# An antibody Fv on the surface of a Streptomyces SH3 domain

The surface covered by this antibody Fv is a patch of strands and loops on an SH3 domain-containing protein from Streptomyces, whose sequence here may represent a single domain. All structures and binding outcomes are computed, and none has been tested by experiment.

Target: MFSDGLRLRGGPGAHEPVWGQLYESDTLTVTECQGNWAHVRLEGRSAGGLRDGTVGWSASRYVLPAPVPEISRALPPGC

Starting design: VH: QVQLQHSGGGLEQPGGSLRISCAASGFTFSNYAMSWVRQAPGKGLQWVSTIQGDGGIAHYADSVRGRFTVSRDTSKNMVYLQMNSLRVEDTALYYCVKYDSGKDFWGQGTLVTVSS VL: DIQMTQSPATLSVSPGETVTLSCRASQSIKDDLAWYRHKAGQAPMILVSGENTLASGAPARFSGSGYGTEFTLTITSLQSEDFAVYYCLQYNNPPFTFGQGTKVEVK

In silico complex, binder last:
Amino acid sequence: MFSDGLRLRGGPGAHEPVWGQLYESDTLTVTECQGNWAHVRLEGRSAGGLRDGTVGWSASRYVLPAPVPEISRALPPGC
Amino acid sequence: QVQLQHSGGGLEQPGGSLRISCAASGFTFSNYAMSWVRQAPGKGLQWVSTIQGDGGIAHYADSVRGRFTVSRDTSKNMVYLQMNSLRVEDTALYYCVKYDSGKDFWGQGTLVTVSS
Amino acid sequence: DIQMTQSPATLSVSPGETVTLSCRASQSIKDDLAWYRHKAGQAPMILVSGENTLASGAPARFSGSGYGTEFTLTITSLQSEDFAVYYCLQYNNPPFTFGQGTKVEVK
């Protein structure tokens, strides 16, 4: 849930520089995790103006898929 | 241990070019943005540039955009700052910086002097 | 670009005093703000980031406050090493920007 904009950061940490914000309408691919942080790639331009293909780190609790039977059980490395 | 080691630097003429370097170790280099921060003599700190970890996307202060290029070589764990069209106001001590969740890591700095 | 404005420009105080430094952002940066102490001849040292996260190795006499556009750094019981220049940095949106600095000097 990130109604207020989810920060996309340059590294896995709360004090890492912020590139911009992600919103619920944005489509992301999660590629790995480190601790509580997920590495994501933006699929298309974000509602907040980030370019297609922008990568970075966000708090994993906001970007990992909800558990769904059968088709979402395979998580990226570290997730 | 995170370590950031500078090299390069020196004296150049206005309009000249110089590349400075930062060797990084002690962390998963490709996961982190790397930054350049400078301080001119008698002036405050100025953010110069940041390069994203694995996207190759870079950001620049307005004063250097179009003249400076930040890059990285993940096979060698190196960050570079190519400085073209140098101006006297680019004279500064240049730091490479890695943010961390509990503490920044700063290199020792390398001096760039631009004078005729 | 987000402008960071620090006040005061200079603060003359005695050791042992408690001081508060201010930093204002031209637009909301949420809590993506860091405070640095910079002593001549040394690399800047991060003190506090976020709402009030003390950096590893930073003395406990430093504390931060603020969210959005208005931020403060409080230094309780100033020590000799605290006579230095202090900078705030926003890391919420590129290009990242420092404030112009506050010099804390001995009275």

The patch runs from a strand bearing Arg7 and Arg9, through a loop containing His15, Glu16, Pro17 and Val18, to Trp19. Gln34, His39, Val55 and Trp57 extend it across other strands. Target residues have no prefix, while H: and L: mark the binder's heavy and light chains, numbered sequentially rather than by an antibody scheme. Each candidate is built on and compared with the current lead, initially the starting design.

## The arginine pair and the central loop

The first candidate, H:Y99Q + L:D32R, gives a large predicted loss. In the current lead, H:Tyr99 packs against Pro17, and L:Asp32 forms salt bridges with Arg7 and Arg9. The candidate has no reliable pose. Placing an arginine beside the target's arginines probably turns attraction into repulsion, although removal of the tyrosine ring may also contribute.

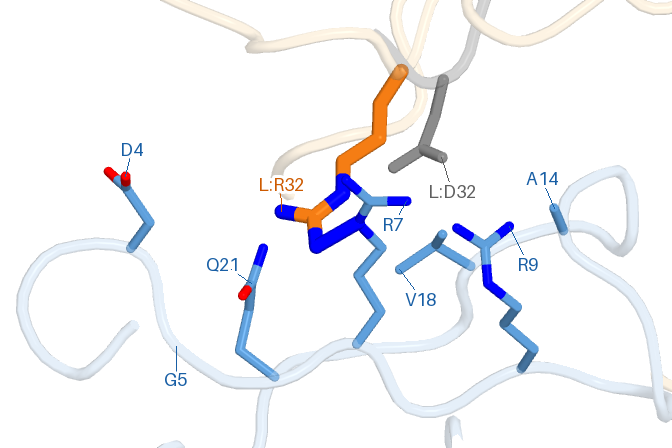
L:D32R near Arg7 and Arg9, with the old side chain in gray, the new one in orange and target residues in blue. Each close-up shows one of several predicted models, with close polar atoms joined by dashes; only those that persist from model to model count as bonds in the text.

With L:F96V, predicted binding is much weaker. L:Phe96, in CDR-L3, rests against Pro17 and Trp19, but the valine version cannot be placed with confidence. A short, branched side chain probably fails to fill the space that the ring occupies.

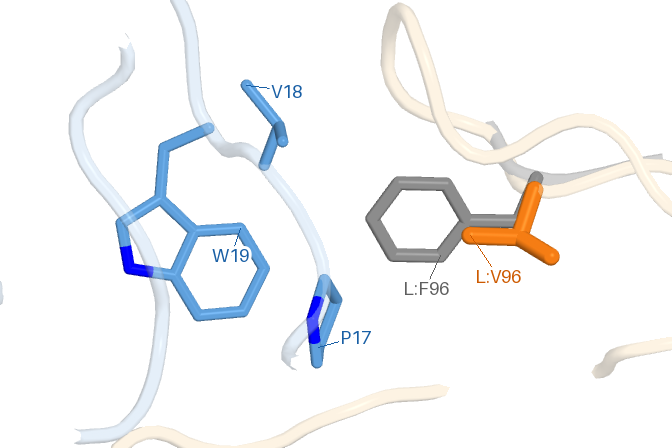
L:F96V laid onto the current lead's pose, beside Pro17, Val18 and Trp19.

H:D100R is expected to enhance affinity. H:Asp100, in CDR-H3, lies close to the similarly charged Glu16, whereas the arginine only grazes His15 and Glu16. Relief of repulsion is thus a likelier explanation than a new attraction. Although H:Asn31 loses its hold on Trp57 and H:Tyr32 its hydrogen bond to Gln34, this candidate becomes the current lead.

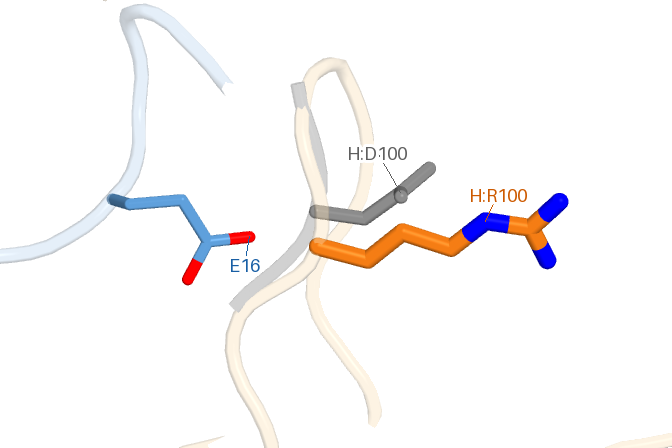
H:D100R beside Glu16.

L:N93Y + L:F96H is predicted to be strongly deleterious. L:Asn93 only brushes Val18 and Trp19, while L:Phe96 packs against both and against Pro17. No dependable pose emerges after the replacements. Histidine may be too small and polar for this hydrophobic site, but crowding by the new tyrosine cannot be excluded.

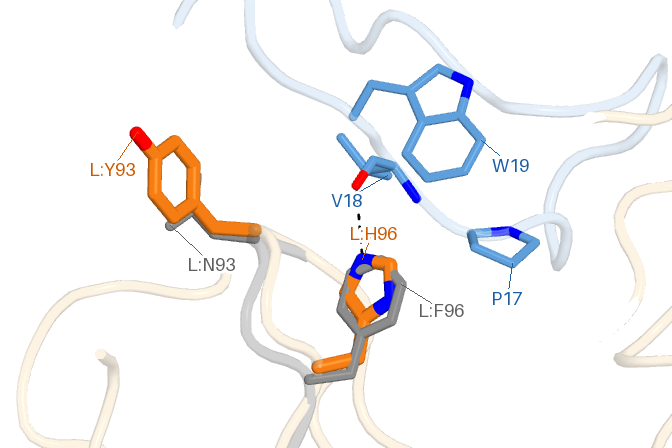
L:N93Y + L:F96H near Pro17, Val18 and Trp19.

A large predicted loss also follows L:Y91W. L:Tyr91 lies along His15, Glu16 and Pro17 and makes a backbone-to-backbone hydrogen bond with Val18. Tryptophan retains that bond but packs only against Pro17, from which H:Tyr99 disengages. The larger ring system seems to fit the loop less well.

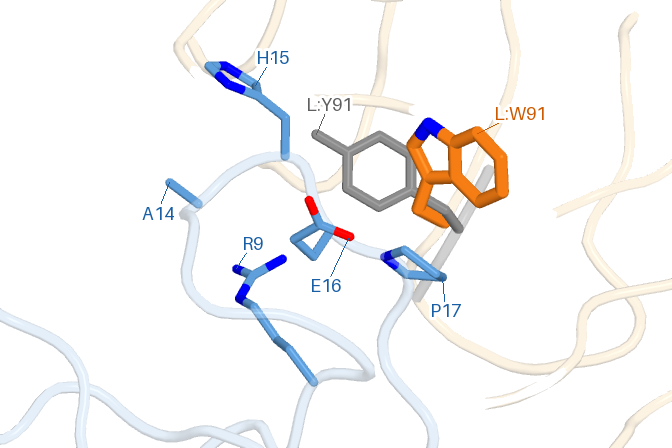
L:Y91W beside His15, Glu16 and Pro17.

## Around Trp19 and the neighboring strands

H:D104N + L:P94S is expected to reduce affinity. Neither residue at H:104 contacts the target steadily. L:Pro94 packs against Trp19, while serine merely skims Val18, and H:Tyr99 also leaves Pro17. Lost nonpolar packing may outweigh the contacts gained elsewhere, including a salt bridge from H:Lys98 to Glu16.

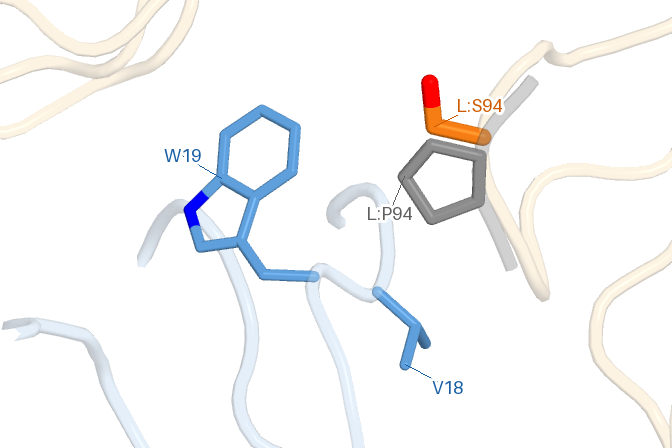
L:P94S near Val18 and Trp19.

For H:D54G + L:N93Q, predicted binding is weaker. H:Asp54, in CDR-H2, packs against His39 and hydrogen-bonds to it; glycine does neither, and nearby H:Gln52 loses its bond to the Val55 backbone. L:93 remains peripheral with either amide. This suggests that the heavy-chain replacement matters more, though it is not tested alone.

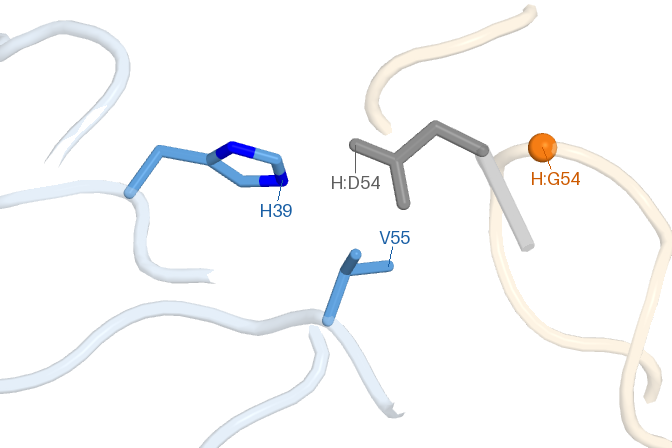
H:D54G near His39 and Val55.

H:I57S + H:Y99F yields a predicted gain and becomes the current lead. H:Ile57 scarcely reaches Thr54, but serine packs against Trp19 and hydrogen-bonds to it. H:Phe99 preserves the tyrosine's packing on Pro17. H:Asn31 regains Trp57, while the H:Asp54 bond to His39 disappears. The serine contact is a plausible source of the gain, but the credit belongs to the pair.

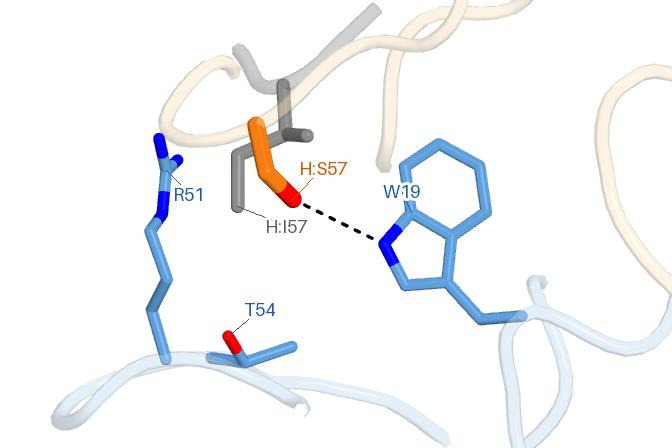
H:I57S with Trp19, Arg51 and Thr54.

H:Q52K is predicted to be deleterious. H:Gln52 packs against Trp19 and hydrogen-bonds to the backbones of Arg9 and Val55. Lysine keeps the Trp19 and Val55 contacts and adds packing on Gly10, but loses Arg9. Other contacts shift in both directions, with H:Ser57 no longer packing on Trp19. The neutral amide appears better suited to bridging these strands.

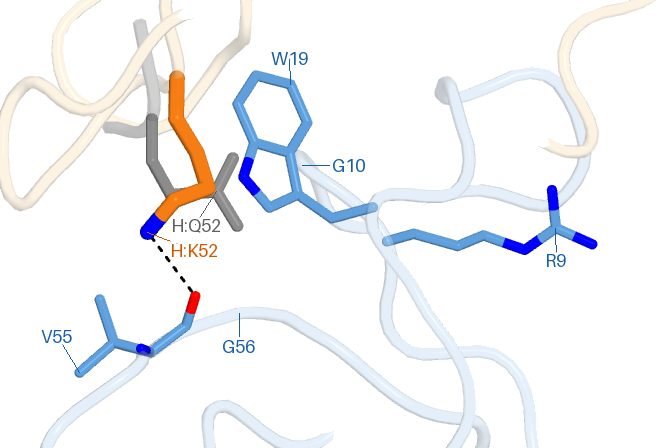
H:Q52K among Arg9, Gly10, Trp19 and Val55.

## His15 and the flanks of the patch

Predicted binding is far weaker with H:Q52N + L:Y91E. H:Asn52 still meets Trp19 but seems too short to make glutamine's backbone bonds. L:Glu91 keeps the tyrosine's hydrogen bonds to His15 and Val18, yet loses its packing along His15 to Pro17. L:Ser49 and L:Thr53 also release His15. Either replacement could be responsible, since each gives up established contacts.

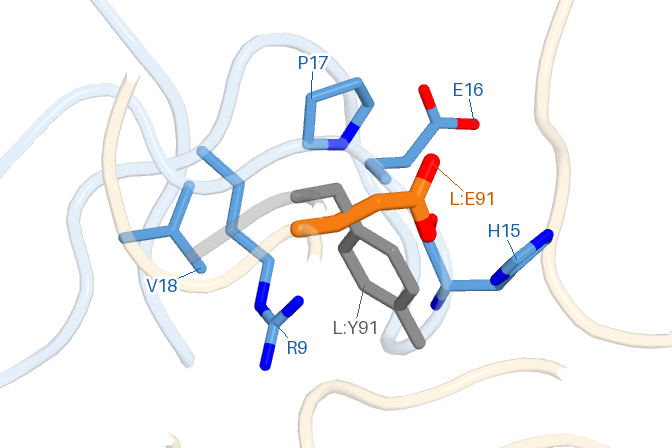
L:Y91E beside His15, Glu16, Pro17 and Val18.

L:T53V, in CDR-L2, produces a large predicted loss. Threonine and valine have similar shapes and both pack against His15; elsewhere, L:Tyr91 loses its packing on Glu16. The threonine hydroxyl may help to organize this region, but the contacts do not explain so large an effect.

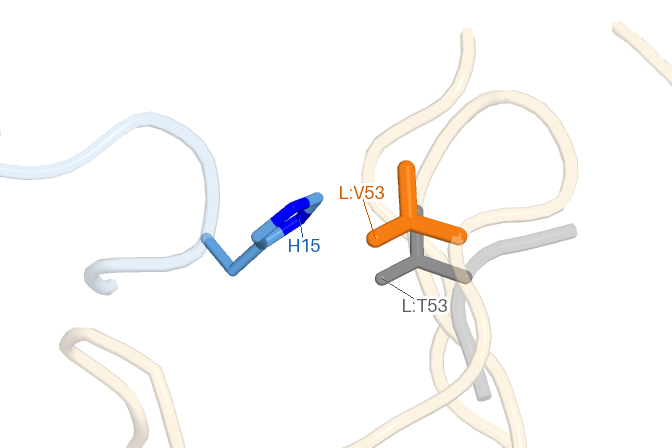
L:T53V beside His15.

H:D54V + L:D32W is expected to reduce affinity sharply. In the current lead, H:Asp54 packs against Val55 and L:Asp32 pairs with Arg7 and Arg9. The candidate finds no convincing pose. Like the earlier arginine, tryptophan removes the negative charge at L:32, which suggests that this charge matters, although both replacements come with a second change.

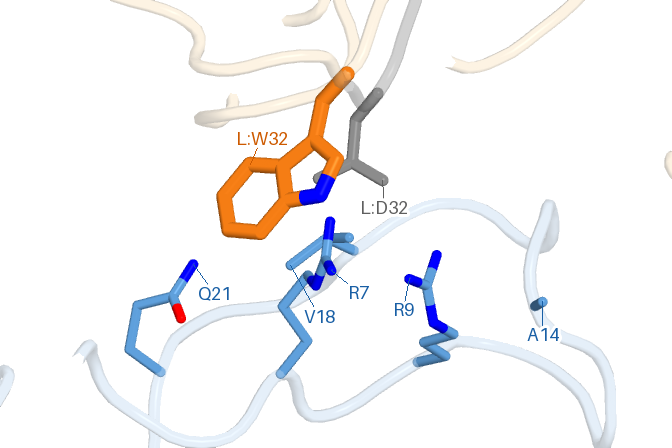
L:D32W laid onto the current lead's pose, near Arg7 and Arg9.

H:Y32S + L:D31N also brings a large predicted loss. H:Tyr32, in CDR-H1, covers Gly11, Pro12 and Glu16, whereas serine makes only glancing contact with Gly10 and Gly11. At L:31, the salt bridge to Arg7 becomes a neutral hydrogen bond. Both changes plausibly loosen the interface, despite the appearance of the H:Lys98 salt bridge to Glu16.

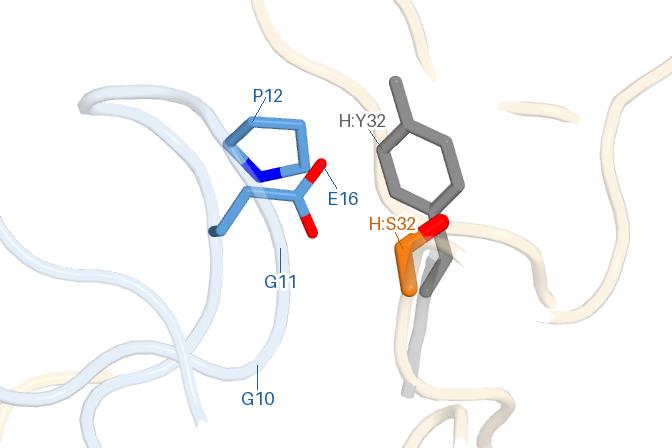
H:Y32S beside Gly10, Gly11, Pro12 and Glu16.

With H:Y32R + L:F96Y, predicted binding is stronger, and the pair enters the current lead. H:Arg32 keeps Pro12, trades Gly11 and Glu16 for packing on Trp57, and hydrogen-bonds to Gln34. L:Tyr96 retains phenylalanine's packing on Pro17 and Val18 and adds a bond to the Val18 backbone. Elsewhere, H:Asn31 engages Glu32 and His39 and H:Lys98 pairs with Glu16, while L:Pro94 leaves Trp19. Each new side chain combines packing with a polar contact, so both may contribute.

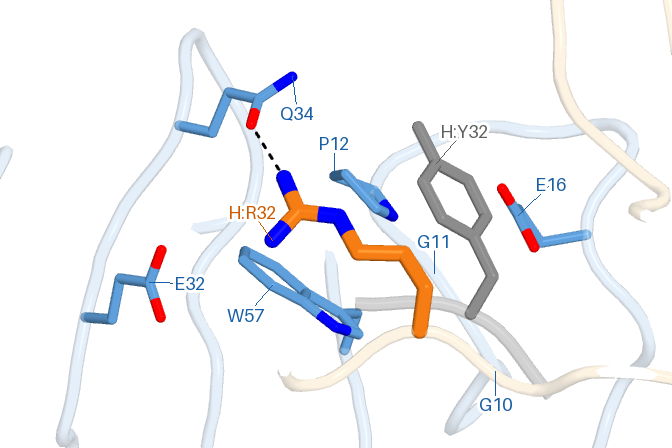
H:Y32R with Pro12, Glu16, Gln34 and Trp57.

## The loop from Gly13 to Trp19

H:K98L + H:D104V leads to a predicted loss. H:Lys98 forms a salt bridge with Glu16 and H:Asp104 lightly touches His15, but neither hydrophobic replacement makes lasting contact. H:Ser101 also loses its bonds to the Ala14 and His15 backbone. The charged residues may help to position CDR-H3, in addition to complementing Glu16.

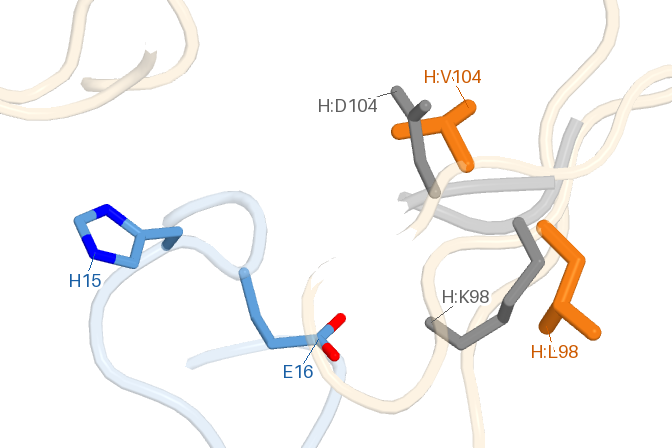
H:K98L + H:D104V near His15 and Glu16.

H:S57V + H:F99Y is predicted to be highly deleterious. Valine cannot make serine's hydrogen bond to Trp19 and only brushes Trp19, Arg51 and Thr54. H:Tyr99 packs against Pro17, which phenylalanine now just grazes, but the H:Ser101 bonds to the loop vanish. The result again favors H:Ser57 with H:Phe99 without separating their effects.

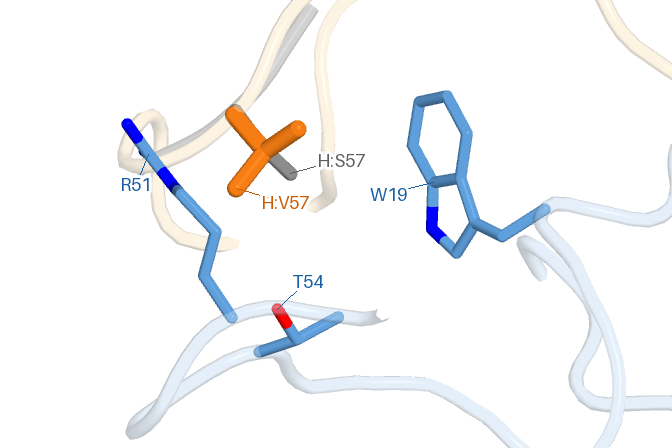
H:S57V with Trp19, Arg51 and Thr54.

L:Y96R is expected to reduce affinity greatly. Arginine keeps tyrosine's Pro17 contact and its bond to the Val18 backbone but no longer packs against Val18. Across the interface, H:Ser57 loses its bond to Trp19 and H:Ser101 its bond to His15. Together with the valine and histidine candidates, this suggests a need for a six-membered aromatic ring, for which hydrogen bonding is no substitute.

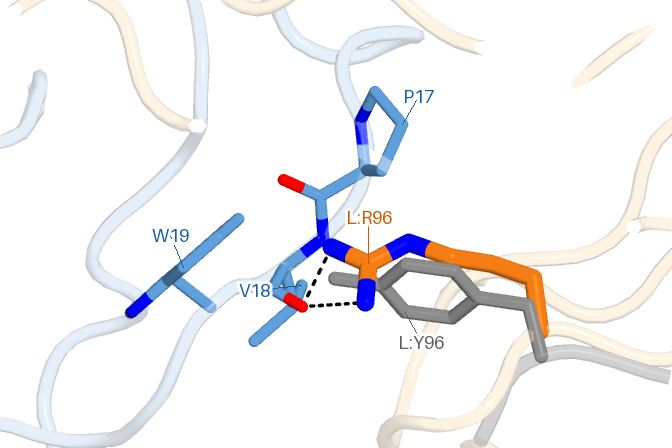
L:Y96R beside Pro17, Val18 and Trp19.

H:S101A is predicted to be neutral, and the current lead stands. Alanine keeps serine's packing on Gly13 but lacks its bonds to the Ala14 and His15 backbone. Those bonds evidently add little net benefit, so their disappearance is unlikely to explain the earlier losses by itself.

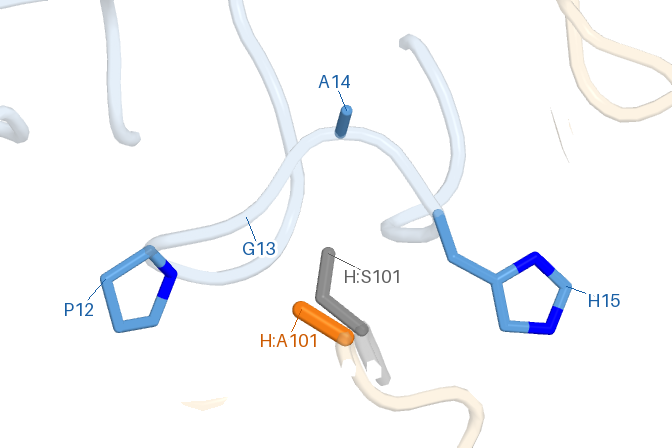
H:S101A beside Gly13, Ala14 and His15.

## The assembled interface

The best design carries H:Y32R + H:I57S + H:Y99F + H:D100R + L:F96Y. Its interface is modelled with confidence, and its predicted binding is much stronger than that of the starting design.

Final design: VH: QVQLQHSGGGLEQPGGSLRISCAASGFTFSNRAMSWVRQAPGKGLQWVSTIQGDGGSAHYADSVRGRFTVSRDTSKNMVYLQMNSLRVEDTALYYCVKFRSGKDFWGQGTLVTVSS VL: DIQMTQSPATLSVSPGETVTLSCRASQSIKDDLAWYRHKAGQAPMILVSGENTLASGAPARFSGSGYGTEFTLTITSLQSEDFAVYYCLQYNNPPYTFGQGTKVEVK

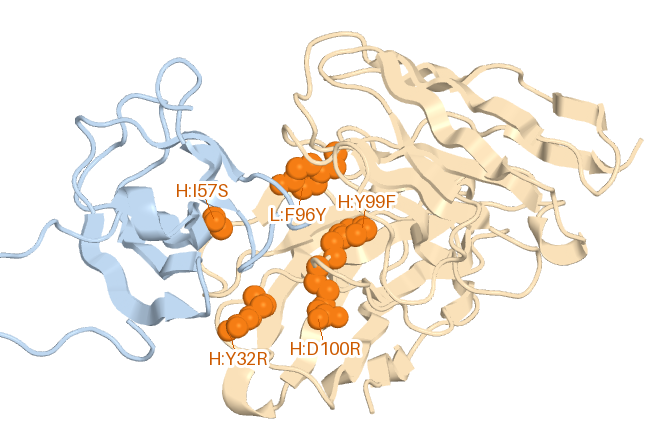
The final complex, with the target in pale blue, the binder in pale orange and side chains that differ from the start as orange spheres.

The predictions favor aromatic packing along His15 to Val18, supplied by tyrosine at L:91 and by tyrosine or phenylalanine at L:96. They also favor complementary charges: aspartates at L:31 and L:32 for Arg7 and Arg9, and lysine at H:98 for Glu16, with arginine preferred to aspartate at H:100. Around Trp19, the preferred residues are polar, namely glutamine at H:52 and serine at H:57, the latter accompanied by phenylalanine at H:99. A long side chain at H:32, arginine in the best design, reaches Pro12, Gln34 and Trp57. Several of these preferences rest on paired replacements and remain tentative.

The computed results argue against like charges facing the arginine pair or Glu16, small or charged residues at L:96, tryptophan at L:91, lysine at H:52 and valine at L:53. H:101 is more forgiving and accepts either serine or alanine.